The target is a glutathione S-transferase, and the binder is a nanobody. The site is built mainly from beta strands, with hydrophobic side chains bordered by charged residues and with further contacts from helices and loops.

Target sequence: MTDLFAYKILTKDQYDQLKADGAFKGAPVDLADGYIHMSTREQAAETAARHFAGQDHLVMLMVDLAPFGDALKWEESRGGALFPHLYGELPLSAVAGKVILRLDEQGRHLFPAGF

Starting nanobody: QLQLVESGGGLVQAGGSLRLSCTASGSADNMGWFRQGPGKEREFVAVIYFDDGSTYYVDSVKGRFTISRDNAKNTLYLQMNSLKSEDTAVYYCAAIVIENLRPERYWGKGTRVTVSS

Structure prediction before any mutation:
């Protein structure tokens, strides 16, 4: 079993829907592109800045990639880096943990030291 | 290093019940159960998140299995009722420890459950 993890940033409403449904089908961009976009640890801060600027109380999920097999693909995206893409729904069972992302005084999302 | 020890497995007739236990050597952020049936991949069964107490189950066990914990004993339970032959598997306790938003998963050695018809 592979213990790889990725990070998915949700709005509070999206997280509430995930809990109610037991699975997340995708944000509008995920649905448009045909897969759920996720980030590595190294990519998450830029994802927040680029796509969630000014939005407070976001929910960042730590997602266990092990159960996805061939549905998980590492594909080039902006800047040529590989990003984890999930071709399917994100089940709540794959969520290893979560953290609430708050904004600092400059409108940037706060990440723990050493993240 | 977190250690997990399962117990409570055994042979039971269909329709019967078993309670599995898993004792952890320390604290975790969530714990859960997976199982691996004959000739199958390991699959998720149930999880409890310790931050808010929420639980989630695979559809095939909903209404029959209940996950719970005893924080004082660092022990996770799986109450399995109305057992079916397809529940036959080795059941593995799993735990996630999160440090600085880096999750690490730990596994127990497993406990065998056999459901006879």
């Amino acid at each position: 079993m592979t213990d790889l993890f990725a990070y998915k940033i949700l709005t509070k409403d999206q997280y509430d829907q995930l809990k109610a449904d037991g699975a997340f089908k995708g944000a509008p961009v995920d649905l448009a592109d045909g897969y759920i976009h996720m980030s590595t640890r190294e990519q998450a801060a830029e994802t927040a800045a680029r796509h969630f600027a000014g939005q407070d109380h976001l929910v960042m999920l730590m997602v266990d990639l092990a159960p996805f097999g061939d549905a998980l693909k590492w594909e080039e995206s902006r800047g040529g880096a590989l990003f984890p893409h999930l071709y399917g729904e994100l089940p709540l069972s794959a969520v290893a943990g979560k953290v609430i992302l708050r904004l600092d005084e400059q409108g940037r999302h706060l990440f723990p030291a050493g993240f | 290093q977190l250690q997990l020890v399962e117990s409570g497995g055994g042979l039971v007739q269909a329709g019967g019940s078993l309670r599995l236990s898993c004792t952890a050597s320390g604290s975790a952020d969530n714990m859960g159960w997976f199982r691996q049936g004959p000739g199958k991949e390991r699959e998720f069964v149930a999880v409890i998140y310790f931050d808010d107490g929420s639980t989630y189950y695979v559809d095939s066990v909903k209404g029959r299995f209940t996950i719970s914990r005893d924080n004082a004993k660092n022990t996770l339970y799986l109450q399995m009722n109305s057992l079916k032959s397809e529940d036959t598997a080795v059941y593995y306790c799993a735990a996630i420890v999160i440090e600085n938003l880096r999750p690490e998963r730990y596994w127990g050695k497993g406990t065998r459950v056999t459901v006879s018809s």

All structures and binding effects described here are computed estimates, and none has been tested by experiment. Each round mutates the parent sequence, meaning the best design found up to that point.

## Round 1: position 100

The predicted result of N to Y at position 100 is a setback. Binder N100 hydrogen bonds through its backbone to target R41 and also bonds to the backbone of target A113. Tyrosine trades both bonds for packing against A113. Its neighbor, binder L101, gains contact with target M60 but loses its own bond to R41, suggesting that the added packing does not repay the lost hydrogen bonds.

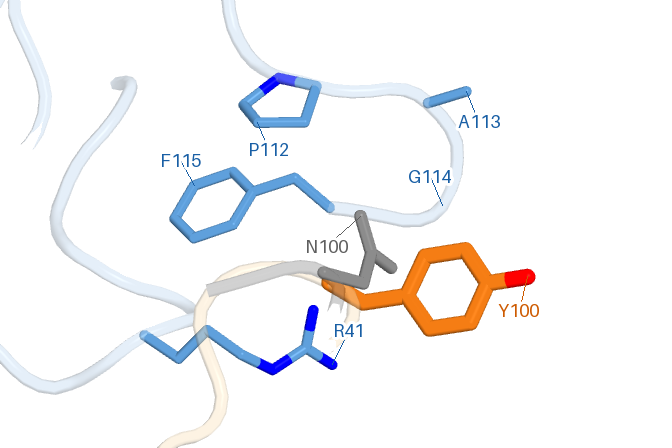
N to Y at position 100, with the old side chain in gray, the new one in orange, and target residues including R41 and A113 in blue. Only one of the repeated predictions is pictured each time, with dashes for its possible hydrogen bonds; only those that persist from model to model count as bonds in the text.

## Round 2: position 101

In the model, L to D at position 101 seems to diminish affinity. The leucine lies among target M62, V99, P112 and F115, while its backbone bonds to target Y7 and R41. Aspartate retains only the V99 and P112 contacts, and binder N100 also loses its bond to R41. A short, charged side chain is probably a poor match for these hydrophobic surroundings.

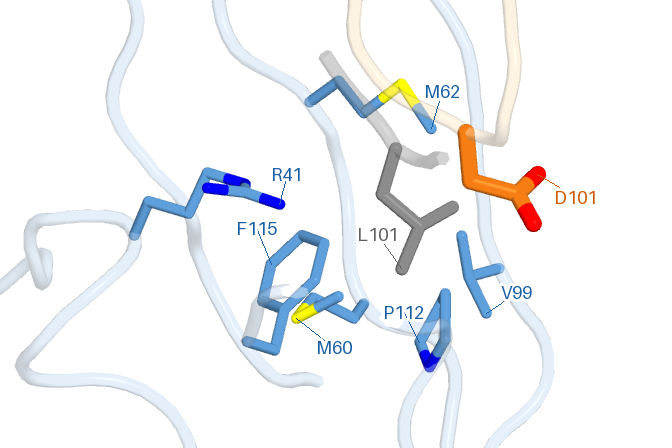
L to D at position 101, beside target M62, V99, P112 and F115.

## Round 3: position 49

Predicted binding after Y to F at position 49 is better than that of the parent sequence. The tyrosine hydrogen bonds to the backbone of target L92 and V95, whereas phenylalanine rests against the same residues without a hydroxyl. A polar group must shed water to enter an interface, and here its bonds may not cover that cost. F49 is carried forward.

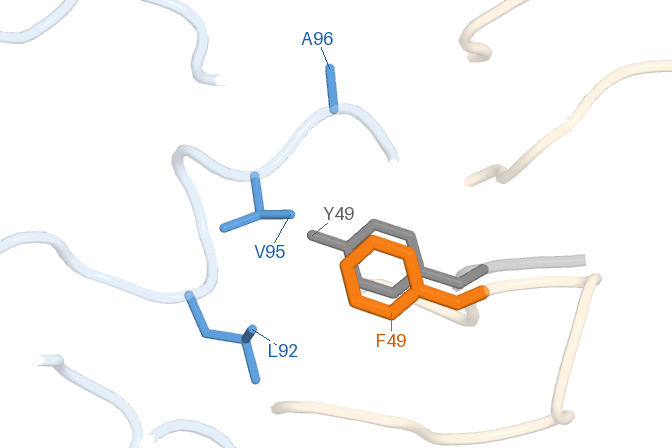
Y to F at position 49, with target L92, V95 and A96.

## Round 4: position 100

The expectation is that N to F at position 100 weakens binding. Phenylalanine keeps the backbone bond to target R41 and adds packing against target A113 and G114. As in round 1, however, binder L101 picks up target M60 and loses its bond to R41. Both aromatic rings appear to disturb the adjacent backbone, and N100 stays.

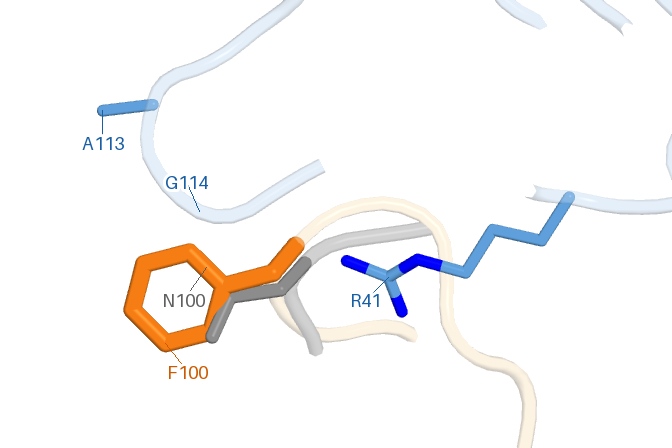
N to F at position 100, near target R41, A113 and G114.

## Round 5: positions 102 and 105

Together, R to Q at position 102 and R to K at position 105 amount to a predicted improvement. Binder R102 presses against target R41, bringing two positive charges close, whereas neutral glutamine only grazes target F5, Y7 and R41. At position 105, lysine preserves the salt bridge to target D64. Relief of repulsion is a plausible explanation, but neither mutation is tested alone. Both enter the parent sequence.

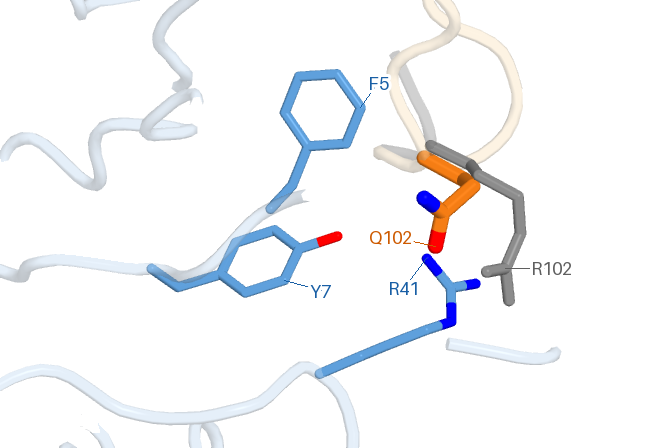
R to Q at position 102, with target F5, Y7 and R41.

## Round 6: position 51

Changing D to I at position 51 appears to reduce predicted affinity sharply. The aspartate forms a salt bridge with target K98, which isoleucine cannot supply. The variant has no reliably modeled pose, so the missing charge pair is a likely cause but the new contacts are unknown.

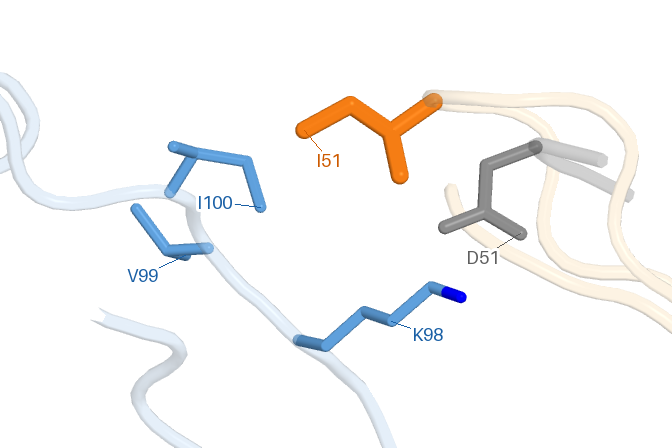
D to I at position 51, beside target K98, V99 and I100.

## Round 7: positions 49 and 103

With F to W at position 49 and P to L at position 103, computed binding is far worse than that of the parent sequence. Binder F49 normally contacts target L92 and V95, and binder P103 sits against target F5, M62 and A96. Both replacements are larger and could crowd the interface. The model cannot place this variant with confidence, and this round does not separate the two effects.

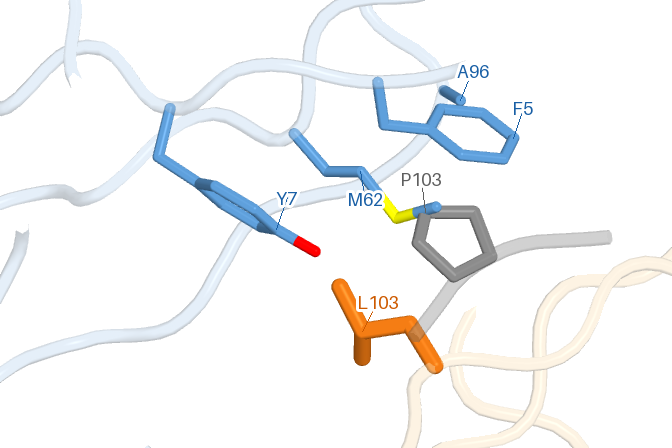
P to L at position 103, with target F5, Y7, M62 and A96.

## Round 8: position 56

The mutation Y to S at position 56 is expected to weaken binding. The tyrosine spans target G22, L92 and S93, while serine reaches only L92. The broad ring probably supplies useful packing that a small side chain cannot replace.

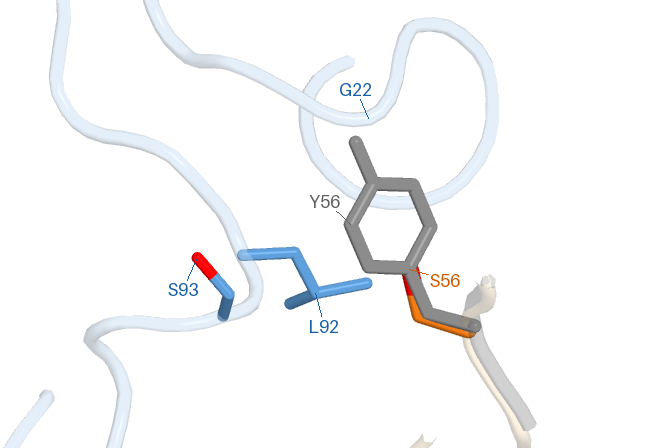
Y to S at position 56, near target G22, L92 and S93.

## Round 9: position 51

For D to Y at position 51, the prediction is a large setback. Tyrosine cannot form the salt bridge to target K98, and no dependable pose emerges. An aliphatic and an aromatic replacement now fare alike, which points to the negative charge, although the small size of aspartate may also matter.

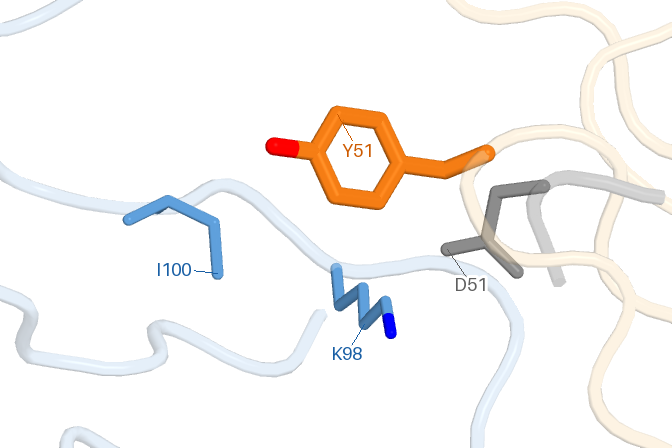
D to Y at position 51, with target K98 and I100.

## Round 10: positions 56 and 103

Combining Y to W at position 56 with P to Y at position 103 seems to lower modeled affinity greatly. In the parent sequence, Y56 covers target G22, L92 and S93, and P103 meets target F5, M62 and A96. Added bulk could disrupt either patch, but the placement of the variant is too uncertain to show which.

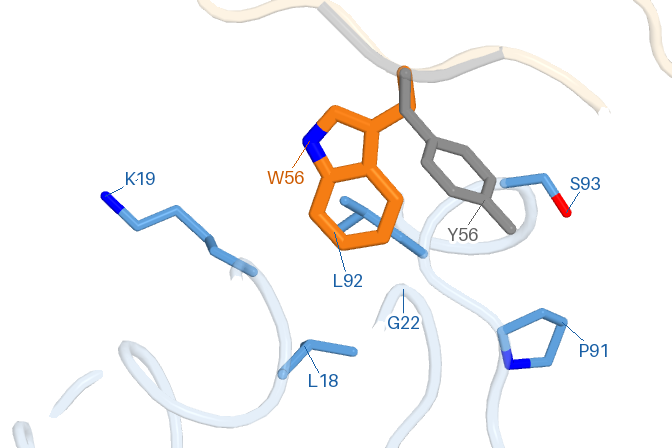
Y to W at position 56, overlaid on the parent's pose, with target residues including K19, G22, L92 and S93.

## Round 11: position 103

Predicted binding after P to L at position 103 alone falls far below that of the parent sequence. Proline fits against target F5, M62 and A96 and also restricts the backbone of its loop. Leucine yields no trustworthy pose, so hydrophobicity alone appears insufficient. This mutation could account for round 7, leaving the effect of tryptophan at position 49 unresolved.

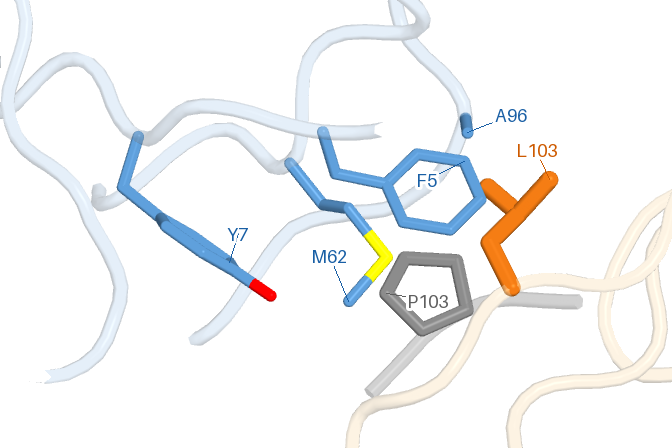
P to L at position 103, beside target F5, Y7, M62 and A96.

## Round 12: position 103

The estimate is that P to Y at position 103 weakens binding severely. Again the model finds no convincing arrangement to replace the proline's contacts with target F5, M62 and A96. Both substitutions suggest a need for proline's compactness, its rigidity, or both. This mutation could likewise explain round 10, so tryptophan at position 56 cannot be judged.

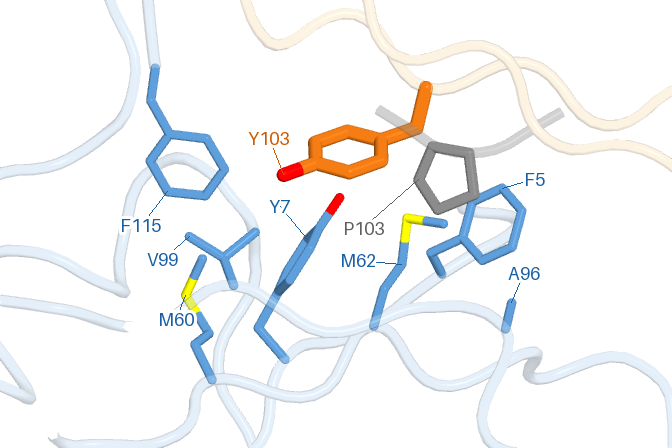
P to Y at position 103, among target residues including F5, Y7, M62 and A96.

## Round 13: position 105

The computed result of K to E at position 105 is a major setback. Lysine, like the arginine before it, forms a salt bridge with target D64. Glutamate would put a negative charge near that aspartate. Repulsion is a reasonable inference, although the variant has no secure pose to confirm it.

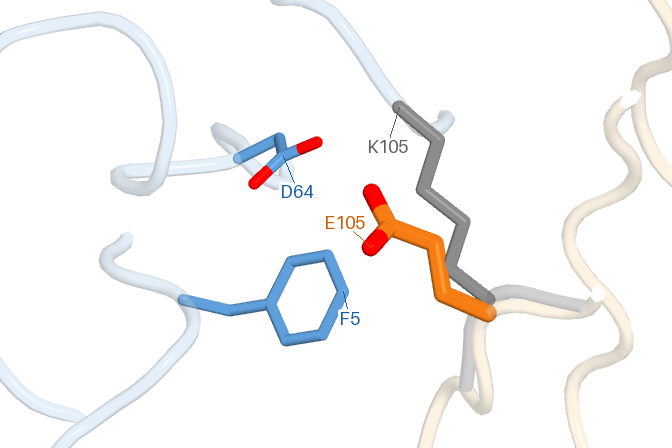
K to E at position 105, overlaid on the parent's pose, with target F5 and D64.

## Round 14: position 98

Mutating I to Q at position 98 seems to diminish predicted affinity greatly. The isoleucine packs against target M62. With glutamine, the nanobody adopts a different pose, in which the new residue touches target V99 and I100 and hydrogen bonds to the backbone of the latter. The hydrophobic contact with M62 probably helps hold the original orientation.

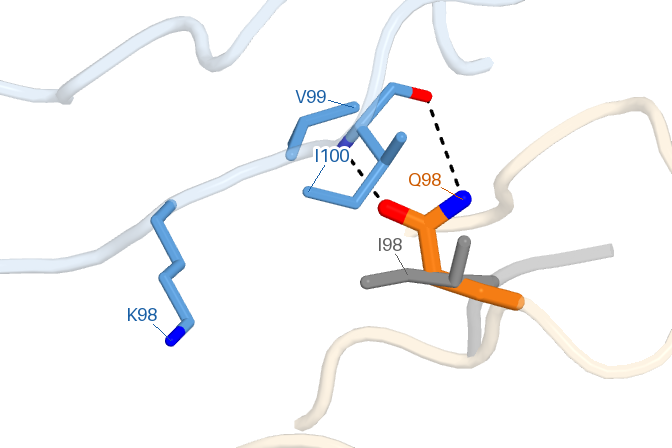
I to Q at position 98, with the parent superimposed on the variant's pose near target K98, V99 and I100.

## Round 15: position 96

Modeled binding after I to Y at position 96 is better than that of the parent sequence. Isoleucine contacts only target A96. Tyrosine keeps that contact, extends to target F5 and D64, and hydrogen bonds to D64. The longer side chain appears to use available space while offering its hydroxyl to a suitable acceptor. Y96 is carried forward.

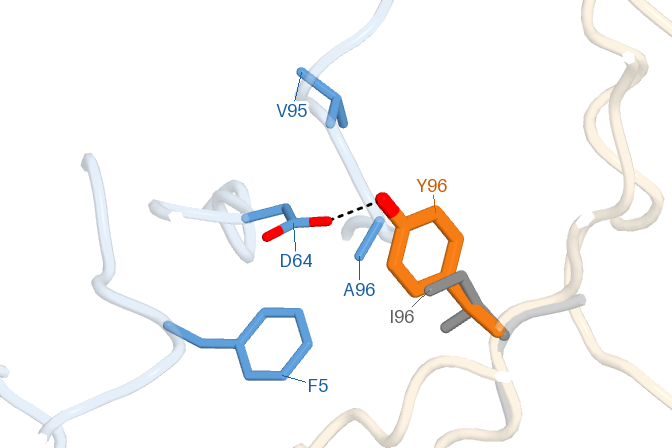
I to Y at position 96, with target F5, D64, V95 and A96.

## Round 16: position 56

The prediction is that Y to D at position 56 weakens binding. In the current parent sequence the tyrosine lies against target G22 and L92, and aspartate retains only L92. As with serine, the likely cost is the lost reach of the ring, so Y56 stays.

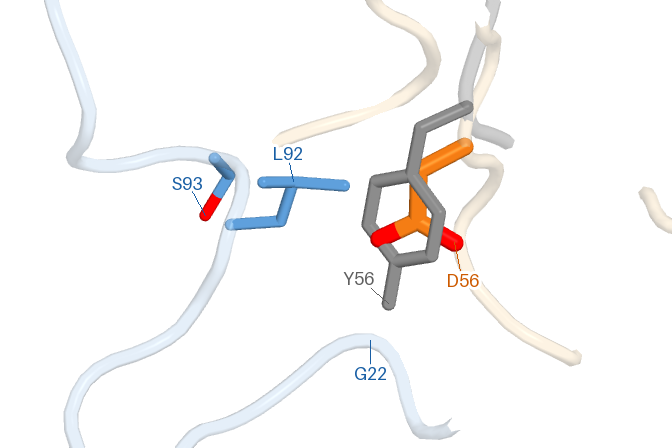
Y to D at position 56, beside target G22, L92 and S93.

## The resulting design

The best design is the one from round 15, which is predicted to bind far better than the starting nanobody. It carries Y to F at position 49, I to Y at position 96, R to Q at position 102 and R to K at position 105.

Final nanobody: QLQLVESGGGLVQAGGSLRLSCTASGSADNMGWFRQGPGKEREFVAVIFFDDGSTYYVDSVKGRFTISRDNAKNTLYLQMNSLKSEDTAVYYCAAYVIENLQPEKYWGKGTRVTVSS

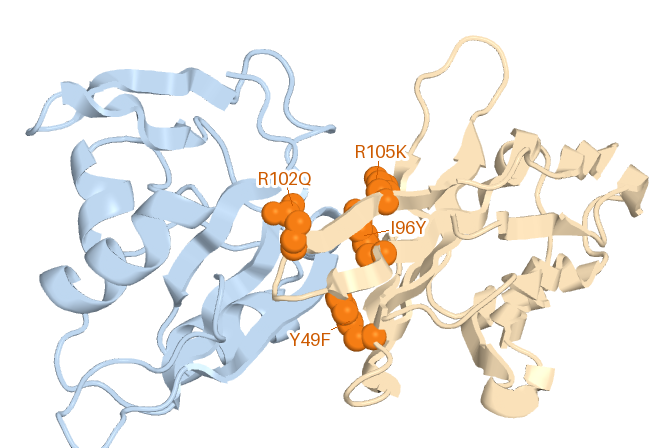
The final complex, with the target in pale blue, the binder in pale orange, and side chains that differ from the start as orange spheres.

The predictions favor a binder that covers the hydrophobic strands with closely fitting side chains. Binder I98, L101 and P103 converge on target M62, with L101 extending to target V99, P112 and F115. Backbone hydrogen bonds from binder N100 to target R41 and from binder L101 to target Y7 accompany this packing. Aromatic residues suit three other binder positions: phenylalanine at 49 against target L92 and V95, tyrosine at 56 across target G22 and L92, and tyrosine at 96 reaching target F5 and D64.

Around this core, the predictions favor complementary charges, with aspartate at binder position 51 facing target K98 and a positive side chain at position 105 facing target D64. Binder D52 pairs with target K19 in the final model but is never varied, and a neutral residue at position 102 may be preferable beside target R41. The changes to avoid in the binder are polar or charged replacements at 98 and 101, aromatic rings at 100, larger residues in place of P103, small residues at 56, and loss of the complementary charge at 51 or its reversal at 105.